A binder for this site on MxiK, a protein from Shigella sonnei, faces a mixed chemical problem. Leucine, isoleucine and valine side chains offer greasy surface to cover, but they lie among charged groups and exposed loop backbone, which are costly to bury without a polar partner.

Target sequence: MIRMDGIYKKYLSIIFDPAFYINRNRLNLPSELLENGVIRSEINNLIINKYDLNCDIEPLSGVTAMFVANWNLLPAVAYFIGSQESRLINHSEMVISYYGGKISKQGEAAIRSGFWHLIAWKENISVGIYERINLLFNPIALEGNYTPVERNLSRLNEGMQYAKRHFTGIQTSCL

Starting minibinder sequence: MKERAYRFAKSMLEVQGGENPEFYEILAEIIGEFQIEEVEKHKDDEEYLEKAYEKYKELLEKFI

The predicted pose of the binder on its target:
């Protein structure tokens, strides 16, 4: 059950409040700083400047809405998609590895592969959303050779449904 | 900018301690230069406040 005003608020939050979801490996600041709204605002401005992020708000529609609705699950989506493609990690191991805070080299490869399946949608999602996807990921996990892939809506949908089923209610920012 | 810089400086002066000793060491140096009494005395001094803002901004940038 998704309300359009709620999803629009989430869209604005993704654009203007990256400190909320940025992978902690990209932010080596004491956590108390994010509890102060004035300091948090300055941190967000610095993140936006560091990554040269576009803050224009395009209409929320289509695939952009899918990414917004499942924003915090996108690392799990990538992990799932890449795991299916490589067949290196079964579902139980994926859940255990994800929440245990330790990712194998095979898991990192799965995340990278899945990440490419997410960014393949570049031309179909708002520029601001596209630019922020990598902020959800540990930069070390994204190192390596990437093979560009074609968009696959069925695979994207399957990954999002899987992630919602298995990771809902659990913070996924550790990847 | 003057009000933004003032609010930022005041907020940073309230930060206490915890994780990341390097961060707090640098923070303590900046607080020593831009003490609360001086920040209040210069609350309408845009040049002073911009200096404080830039110092705190540089600190945050180092760890992002």
């Amino acid at each position: 059950m998704i309300r359009m005003d709620g999803i629009y608020k989430k869209y604005l939050s993704i654009i203007f409040d990256p400190a909320f979801y940025i992978n902690r490996n990209r932010l080596n600041l004491p956590s108390e700083l994010l509890e102060n709204g004035v300091i948090r605002s300055e941190i967000n401005n610095l993140i936006i400047n560091k990554y040269d992020l576009n803050c224009d708000i395009e209409p929320l529609s289509g695939v952009t809405a899918m990414f917004v609705a499942n924003w915090n699950l996108l690392p799990a989506v990538a992990y799932f998609i890449g795991s299916q493609e490589s067949r290196l990690i079964n579902h139980s191991e994926m859940v255990i590895s994800y929440y245990g805070g330790k990712i194998s080299k095979q898991g990192e490869a799965a995340i990278r592969s899945g990440f490419w399946h997410l960014i393949a949608w570049k031309e179909n999602i708002s520029v601001g959303i596209y630019e922020r996807i990598n902020l959800l990921f540990n930069p070390i996990a994204l190192e390596g050779n990437y093979t560009p892939v074609e968009r696959n809506l069925s695979r994207l949908n399957e990954g999002m449904q899987y992630a919602k089923r298995h990771f809902t209610g659990i913070q996924t920012s550790c990847l | 900018m003057k009000e933004r810089a003032y609010r930022f400086a005041k907020s940073m002066l309230e930060v206490q301690g915890g994780e990341n000793p390097e961060f707090y060491e640098i923070l303590a140096e900046i607080i020593g230069e831009f003490q609360i009494e001086e920040v209040e005395k210069h609350k309408d001094d845009e040049e002073y406040l911009e200096k404080a803002y830039e110092k705190y901004k540089e600190l945050l940038e180092k760890f992002i």

All structures and outcomes here were computed, so each verdict reflects a modelled interface rather than an experiment. Each design was made from and compared with the current lead, initially the starting sequence. Residues belong to the binder unless marked as the target's.

## Design 1: Phe8Leu + Phe34Tyr

Phe8, in helix 1, rested against target Glu42, while loop residue Phe34 had no steady partner. Predicted affinity was higher, and this became the current lead. Leu8 kept that contact and added target Ile39, and Leu60 and Ile64 reached target Ile43. Leucine may fit neatly beside isoleucine, though neither mutation was tested alone.

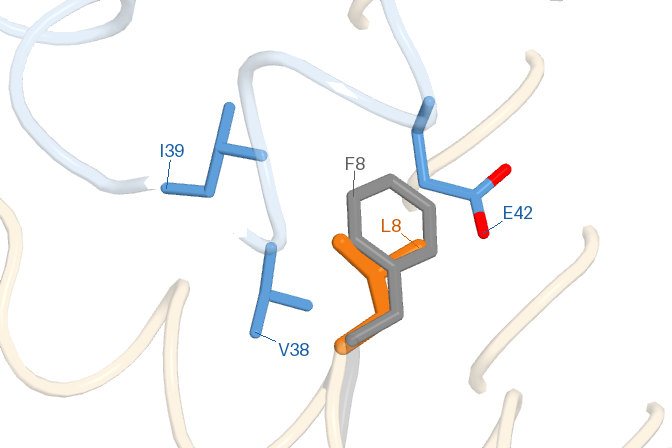
Phe8Leu near target Val38, Ile39 and Glu42, with the old side chain gray, the new one orange and target residues blue. These views use one predicted model apiece and draw its polar contacts as dashes; the text follows the consensus of the predictions, so the two can differ.

## Design 2: Lys57Trp + Leu60Val

Both helix 4 residues lay against target Leu46, with Leu60 also meeting target Ile43. The modelled interface deteriorated sharply, and the binder could not be placed reliably. Shortening Leu60 or introducing a bulky indole may have spoiled the helix's fit.

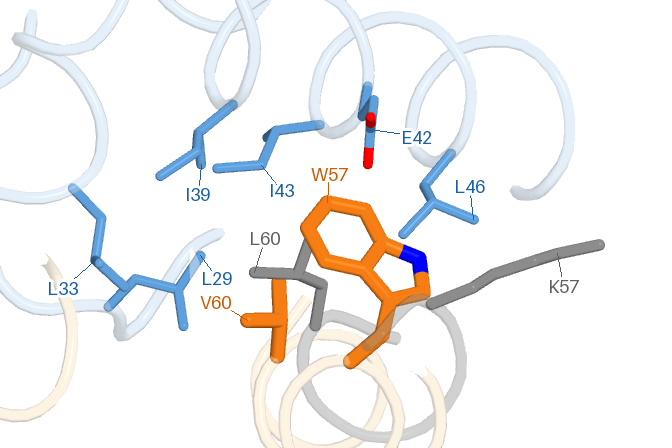
Lys57Trp and Leu60Val with target residues including Ile43 and Leu46.

## Design 3: Glu19Phe + Tyr24Trp

Loop residue Glu19 grazed target Pro30; Tyr24, in helix 2, leaned on that proline and hydrogen-bonded to target Glu32. Predicted affinity was probably lower. Phe19 still only brushed the proline, and Trp24 kept the packing without the hydrogen bond, suggesting that the tyrosine hydroxyl had been useful.

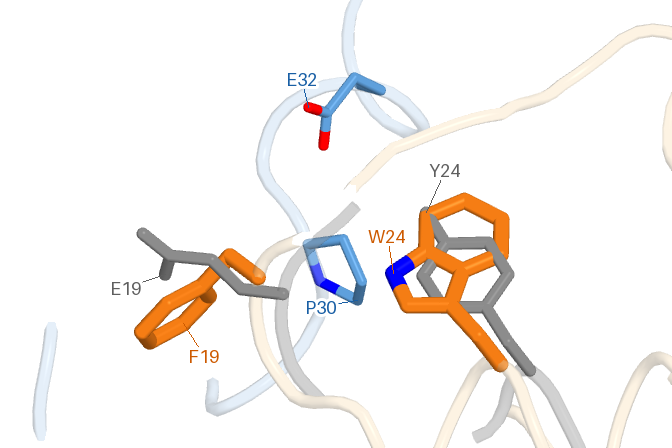
Glu19Phe and Tyr24Trp beside target Pro30 and Glu32.

## Design 4: Met12Leu + Gly32Glu

Met12, in helix 1, touched target Ile39, while Gly32 in helix 2 made no lasting contact. The pair was predicted to diminish binding. Leu12 retained its partner, but Leu60 left target Ile43. Flexible methionine may fit better than branched leucine, although the added glutamate could also be responsible.

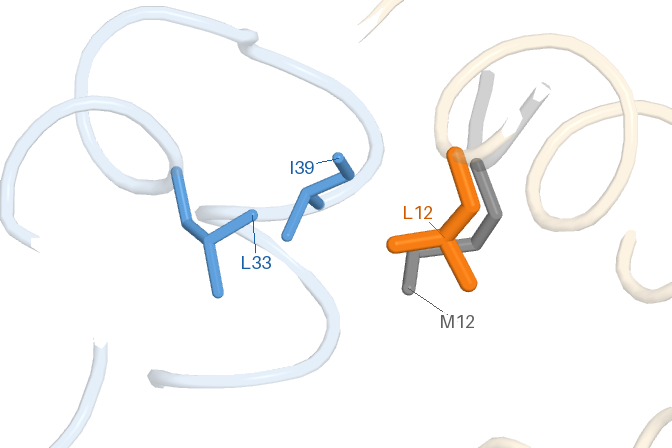
Met12Leu near target Leu33 and Ile39.

## Design 5: Met12Phe + Phe63Tyr

Met12 met target Ile39. Phe63, ending helix 4, covered target Asn28 and Leu29 and shared a backbone hydrogen bond with that asparagine. The result was a predicted loss. Both replacements kept these contacts, but Val15 lost target Leu33, Phe23 lost target Leu29, and Asn20 switched hydrogen-bond partners. Extra bulk may have displaced these neighbours.

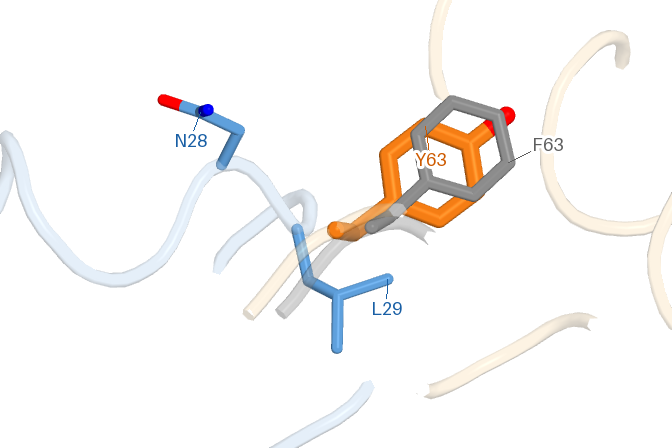
Phe63Tyr beside target Asn28 and Leu29.

## Design 6: Lys57Val + Phe63His

Lys57 lay on target Leu46, and Phe63 on target Asn28 and Leu29. By the model, this design was less likely to bind. Those contacts survived, though Tyr24 lost its hydrogen bond to target Glu32. Histidine is a more polar cover for leucine, and valine suits helices poorly; either could have contributed.

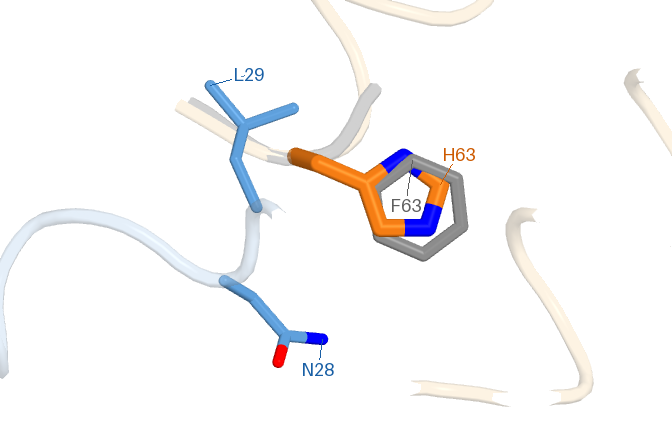
Phe63His beside target Asn28 and Leu29.

## Design 7: Arg7Glu + Met12Leu + Glu47Lys

In helix 1, Arg7 touched target Val38 and Met12 target Ile39; Glu47 in helix 4 had no regular partner. Predicted affinity fell. Glu7 scarcely reached the valine, and Leu12 stayed on target Ile39 while Leu8 left it. New Glu19 contacts, including a salt bridge to target Arg24, did not compensate. Arginine's long hydrocarbon stem may have been missed.

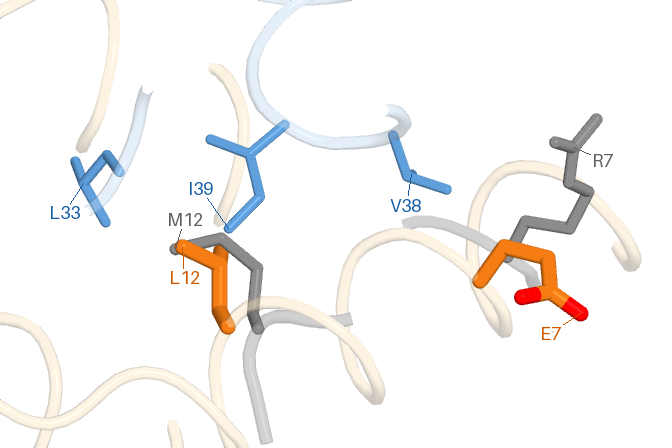
Arg7Glu and Met12Leu near target Leu33, Val38 and Ile39.

## Design 8: Ile26Glu + Ile31Ser

Neither helix 2 isoleucine consistently touched MxiK. The modelled interface improved, and both mutations joined the current lead. The new residues also stayed off the target, but Glu19 settled onto target Pro30 and hydrogen-bonded to the backbone and side chain of target Ser31. The effect was presumably indirect.

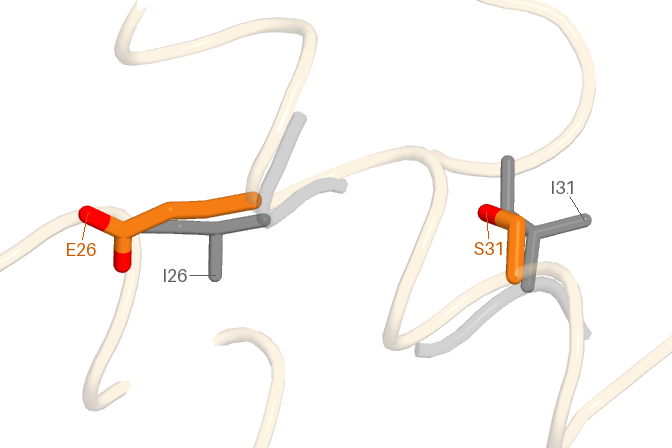
Ile26Glu and Ile31Ser, with no target residue close enough to draw.

## Design 9: Ser31Ile + His42Tyr + Tyr56Phe

These positions, in helices 2, 3 and 4, lacked steady target contacts. Predicted affinity was essentially unchanged, and the current lead stayed. The replacements found no partners either. That isoleucine could return suggests Ser31 was not essential to the previous gain.

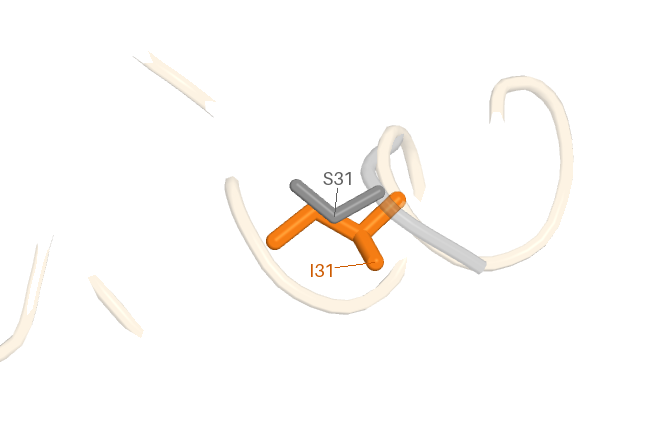
Ser31Ile, with no target residue in drawing range.

## Design 10: Glu38Leu + His42Tyr

Both helix 3 residues sat outside the interface. A slight predicted loss followed. The replacements remained outside, while Ser11 gained a hydrogen bond to target Asn36 and Glu19 released target Pro30 and Ser31. These distant shifts offered no firm explanation.

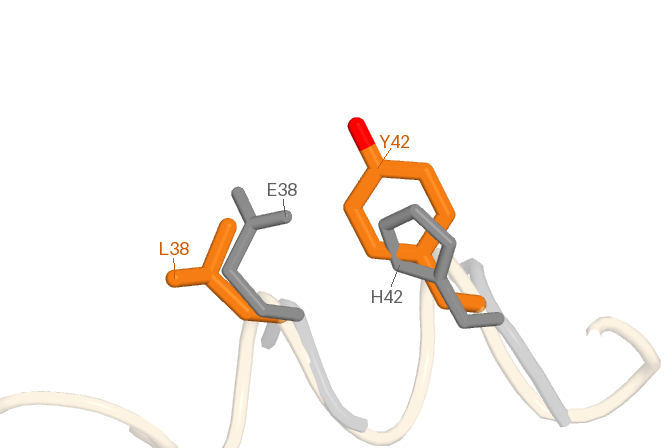
Glu38Leu and His42Tyr, with no target residue near enough to show.

## Design 11: Leu8Phe + Val15Gly + Gln35Phe

Leu8 touched target Ile39 and Glu42. Of the loop residues, Val15 covered target Leu33 and Gln35 had no stable partner. Predicted affinity was far lower. Phe8 kept only the glutamate, Gly15 merely skimmed the target, and Phe35 added no contact; Phe63 also lost a backbone hydrogen bond to target Leu29. Glycine plausibly removed hydrophobic cover and loosened the loop.

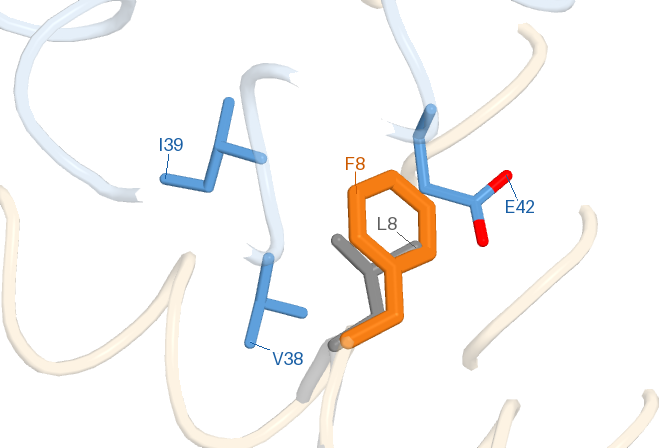
Leu8Phe near target Val38, Ile39 and Glu42.

## Design 12: Asn20Tyr + Tyr24Met + Lys57Phe

Loop residue Asn20 hydrogen-bonded to the backbone of target Asn28, and Tyr24 to the side chain of target Glu32; both touched target Pro30. Lys57 rested on target Leu46. Predicted binding held level, and the mutations were not kept. Tyr20 spread across target Asn28, Leu29 and Pro30, Met24 hardly reached the proline, and Phe57 retained target Leu46. New packing may have offset the lost hydrogen bonds.

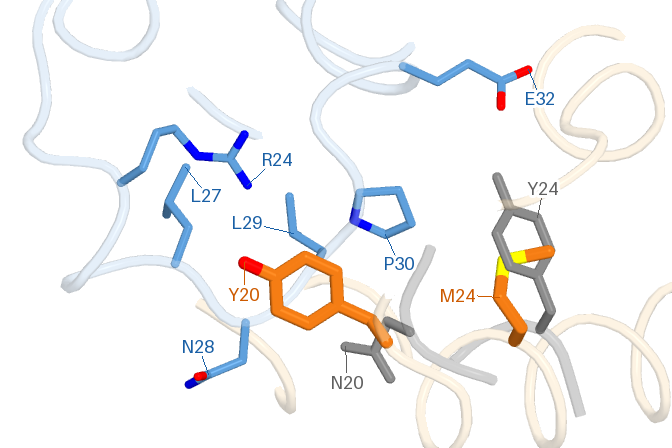
Asn20Tyr and Tyr24Met with target residues including Asn28, Leu29, Pro30 and Glu32.

## Design 13: Glu14Lys + Ile36Ala + Glu38Leu

Neither Glu14 in helix 1 nor the two helix 3 residues steadily engaged MxiK. Predicted affinity barely moved, leaving the current lead in place. The replacements stayed unengaged, and Glu19 lost target Pro30 and Ser31, so those contacts appeared dispensable here.

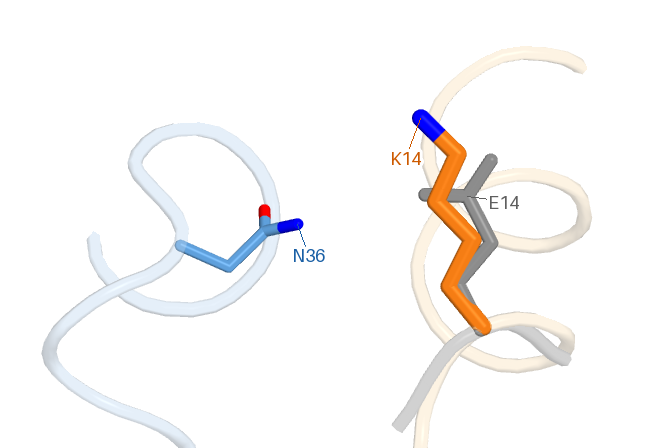
Glu14Lys near target Asn36.

## Design 14: Leu8Phe + Tyr34Phe + Ile36Ala

Only Leu8 had regular partners, target Ile39 and Glu42. By the model, this design was about as likely to bind, and it was not adopted. Phe8 again lost the isoleucine. Undoing design 1 cost little in this setting, which points to Val15Gly or Gln35Phe as the trouble in design 11.

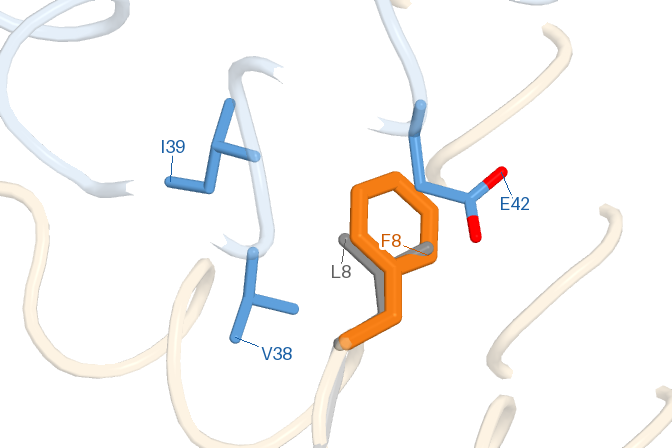
Leu8Phe beside target Val38, Ile39 and Glu42.

## Design 15: Ala28Glu + Ile36Ala + His42Tyr

Ala28 in helix 2 and the two helix 3 residues made no persistent target contact. A slight predicted gain made this the current lead. The replacements remained off the interface, while Ser11 hydrogen-bonded to target Asn36. That bond had also appeared in designs that did not improve, so the cause was unclear.

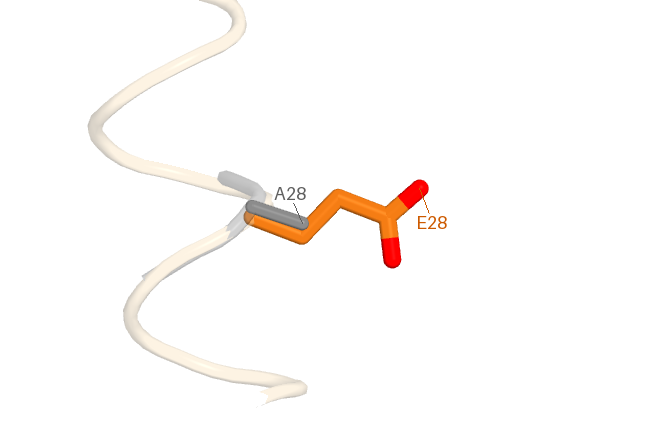
Ala28Glu, with no target residue close enough to show.

## Design 16: Phe23Tyr + Leu60Tyr

Phe23, in helix 2, nestled among target Leu29, Pro30 and Leu33, while Leu60 touched target Leu46. The predicted loss was large, and no trustworthy binding arrangement emerged. A hydroxyl buried among greasy groups, or an oversized ring at position 60, could explain it.

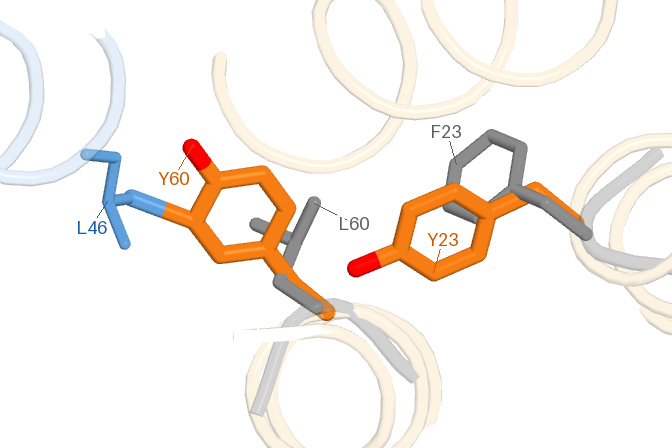
Phe23Tyr and Leu60Tyr with target Leu46, the old binder laid onto the new pose.

## Design 17: Glu19Lys + Glu25Lys

Glu19 engaged target Pro30 and Ser31 but sat near the like-charged target Glu32; Glu25 in helix 2 had no steady partner. The modelled interface deteriorated. Despite its complementary charge, Lys19 only brushed target Pro30 and Glu32, Lys25 stayed unengaged, and Asn20 and Tyr24 lost some packing. Lysine's side chain cannot accept hydrogen bonds as glutamate's does, which may have unsettled the loop.

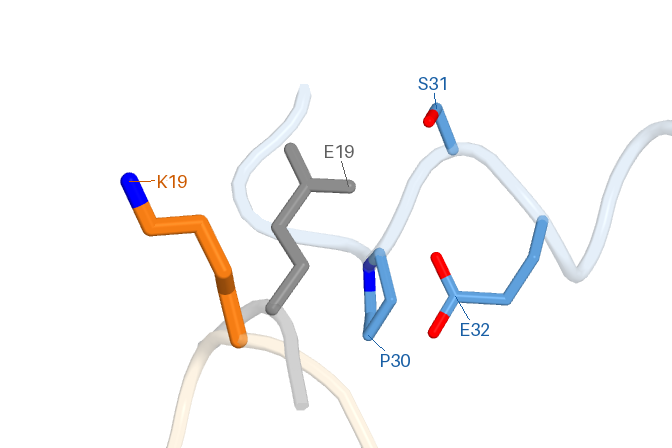
Glu19Lys beside target Pro30, Ser31 and Glu32.

## What MxiK wants from a binder

Design 15 was the best overall, with a confidently modelled interface and far higher predicted affinity than the start. It carried Phe8Leu + Ile26Glu + Ala28Glu + Ile31Ser + Phe34Tyr + Ile36Ala + His42Tyr, of which only Leu8 steadily touched MxiK.

Final sequence: MKERAYRLAKSMLEVQGGENPEFYEELEEISGEYQAEEVEKYKDDEEYLEKAYEKYKELLEKFI

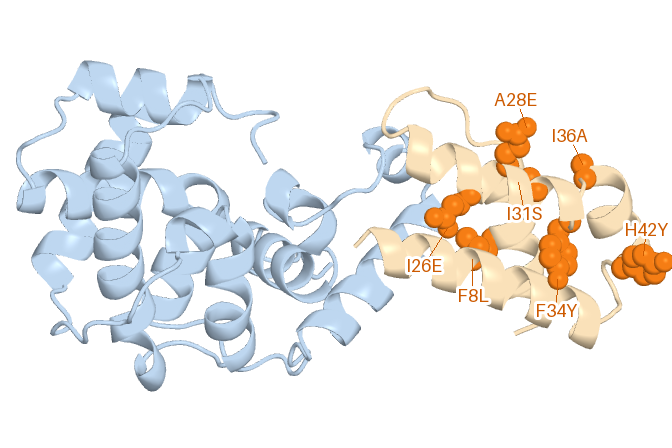
The final complex, with the target pale blue, the binder pale orange and side chains that differ from the start as orange spheres.

The predictions favored closely fitted hydrophobic cover: Met12 and Leu8 on target Ile39, Val15 on target Leu33, Phe23 and Phe63 around target Leu29, Leu60 and Ile64 on target Leu46, and Arg7's long side chain on target Val38. Positions 8 and 57 could also accommodate phenylalanine.

The favored polar partners were Glu19 for target Ser31, Tyr24 for target Glu32 and Ser11 for target Asn36. Arg4 and Tyr53, never varied, paired with target Glu42, while Asn20 and the backbone of Phe63 met the target's loop backbone.

Because mutations came in groups, individual blame remained an inference. Still, the predictions argued against designs that shrank Arg7 or Val15, replaced Met12, resized Leu60, put lysine at 19, or made the rings at 23 and 63 more polar.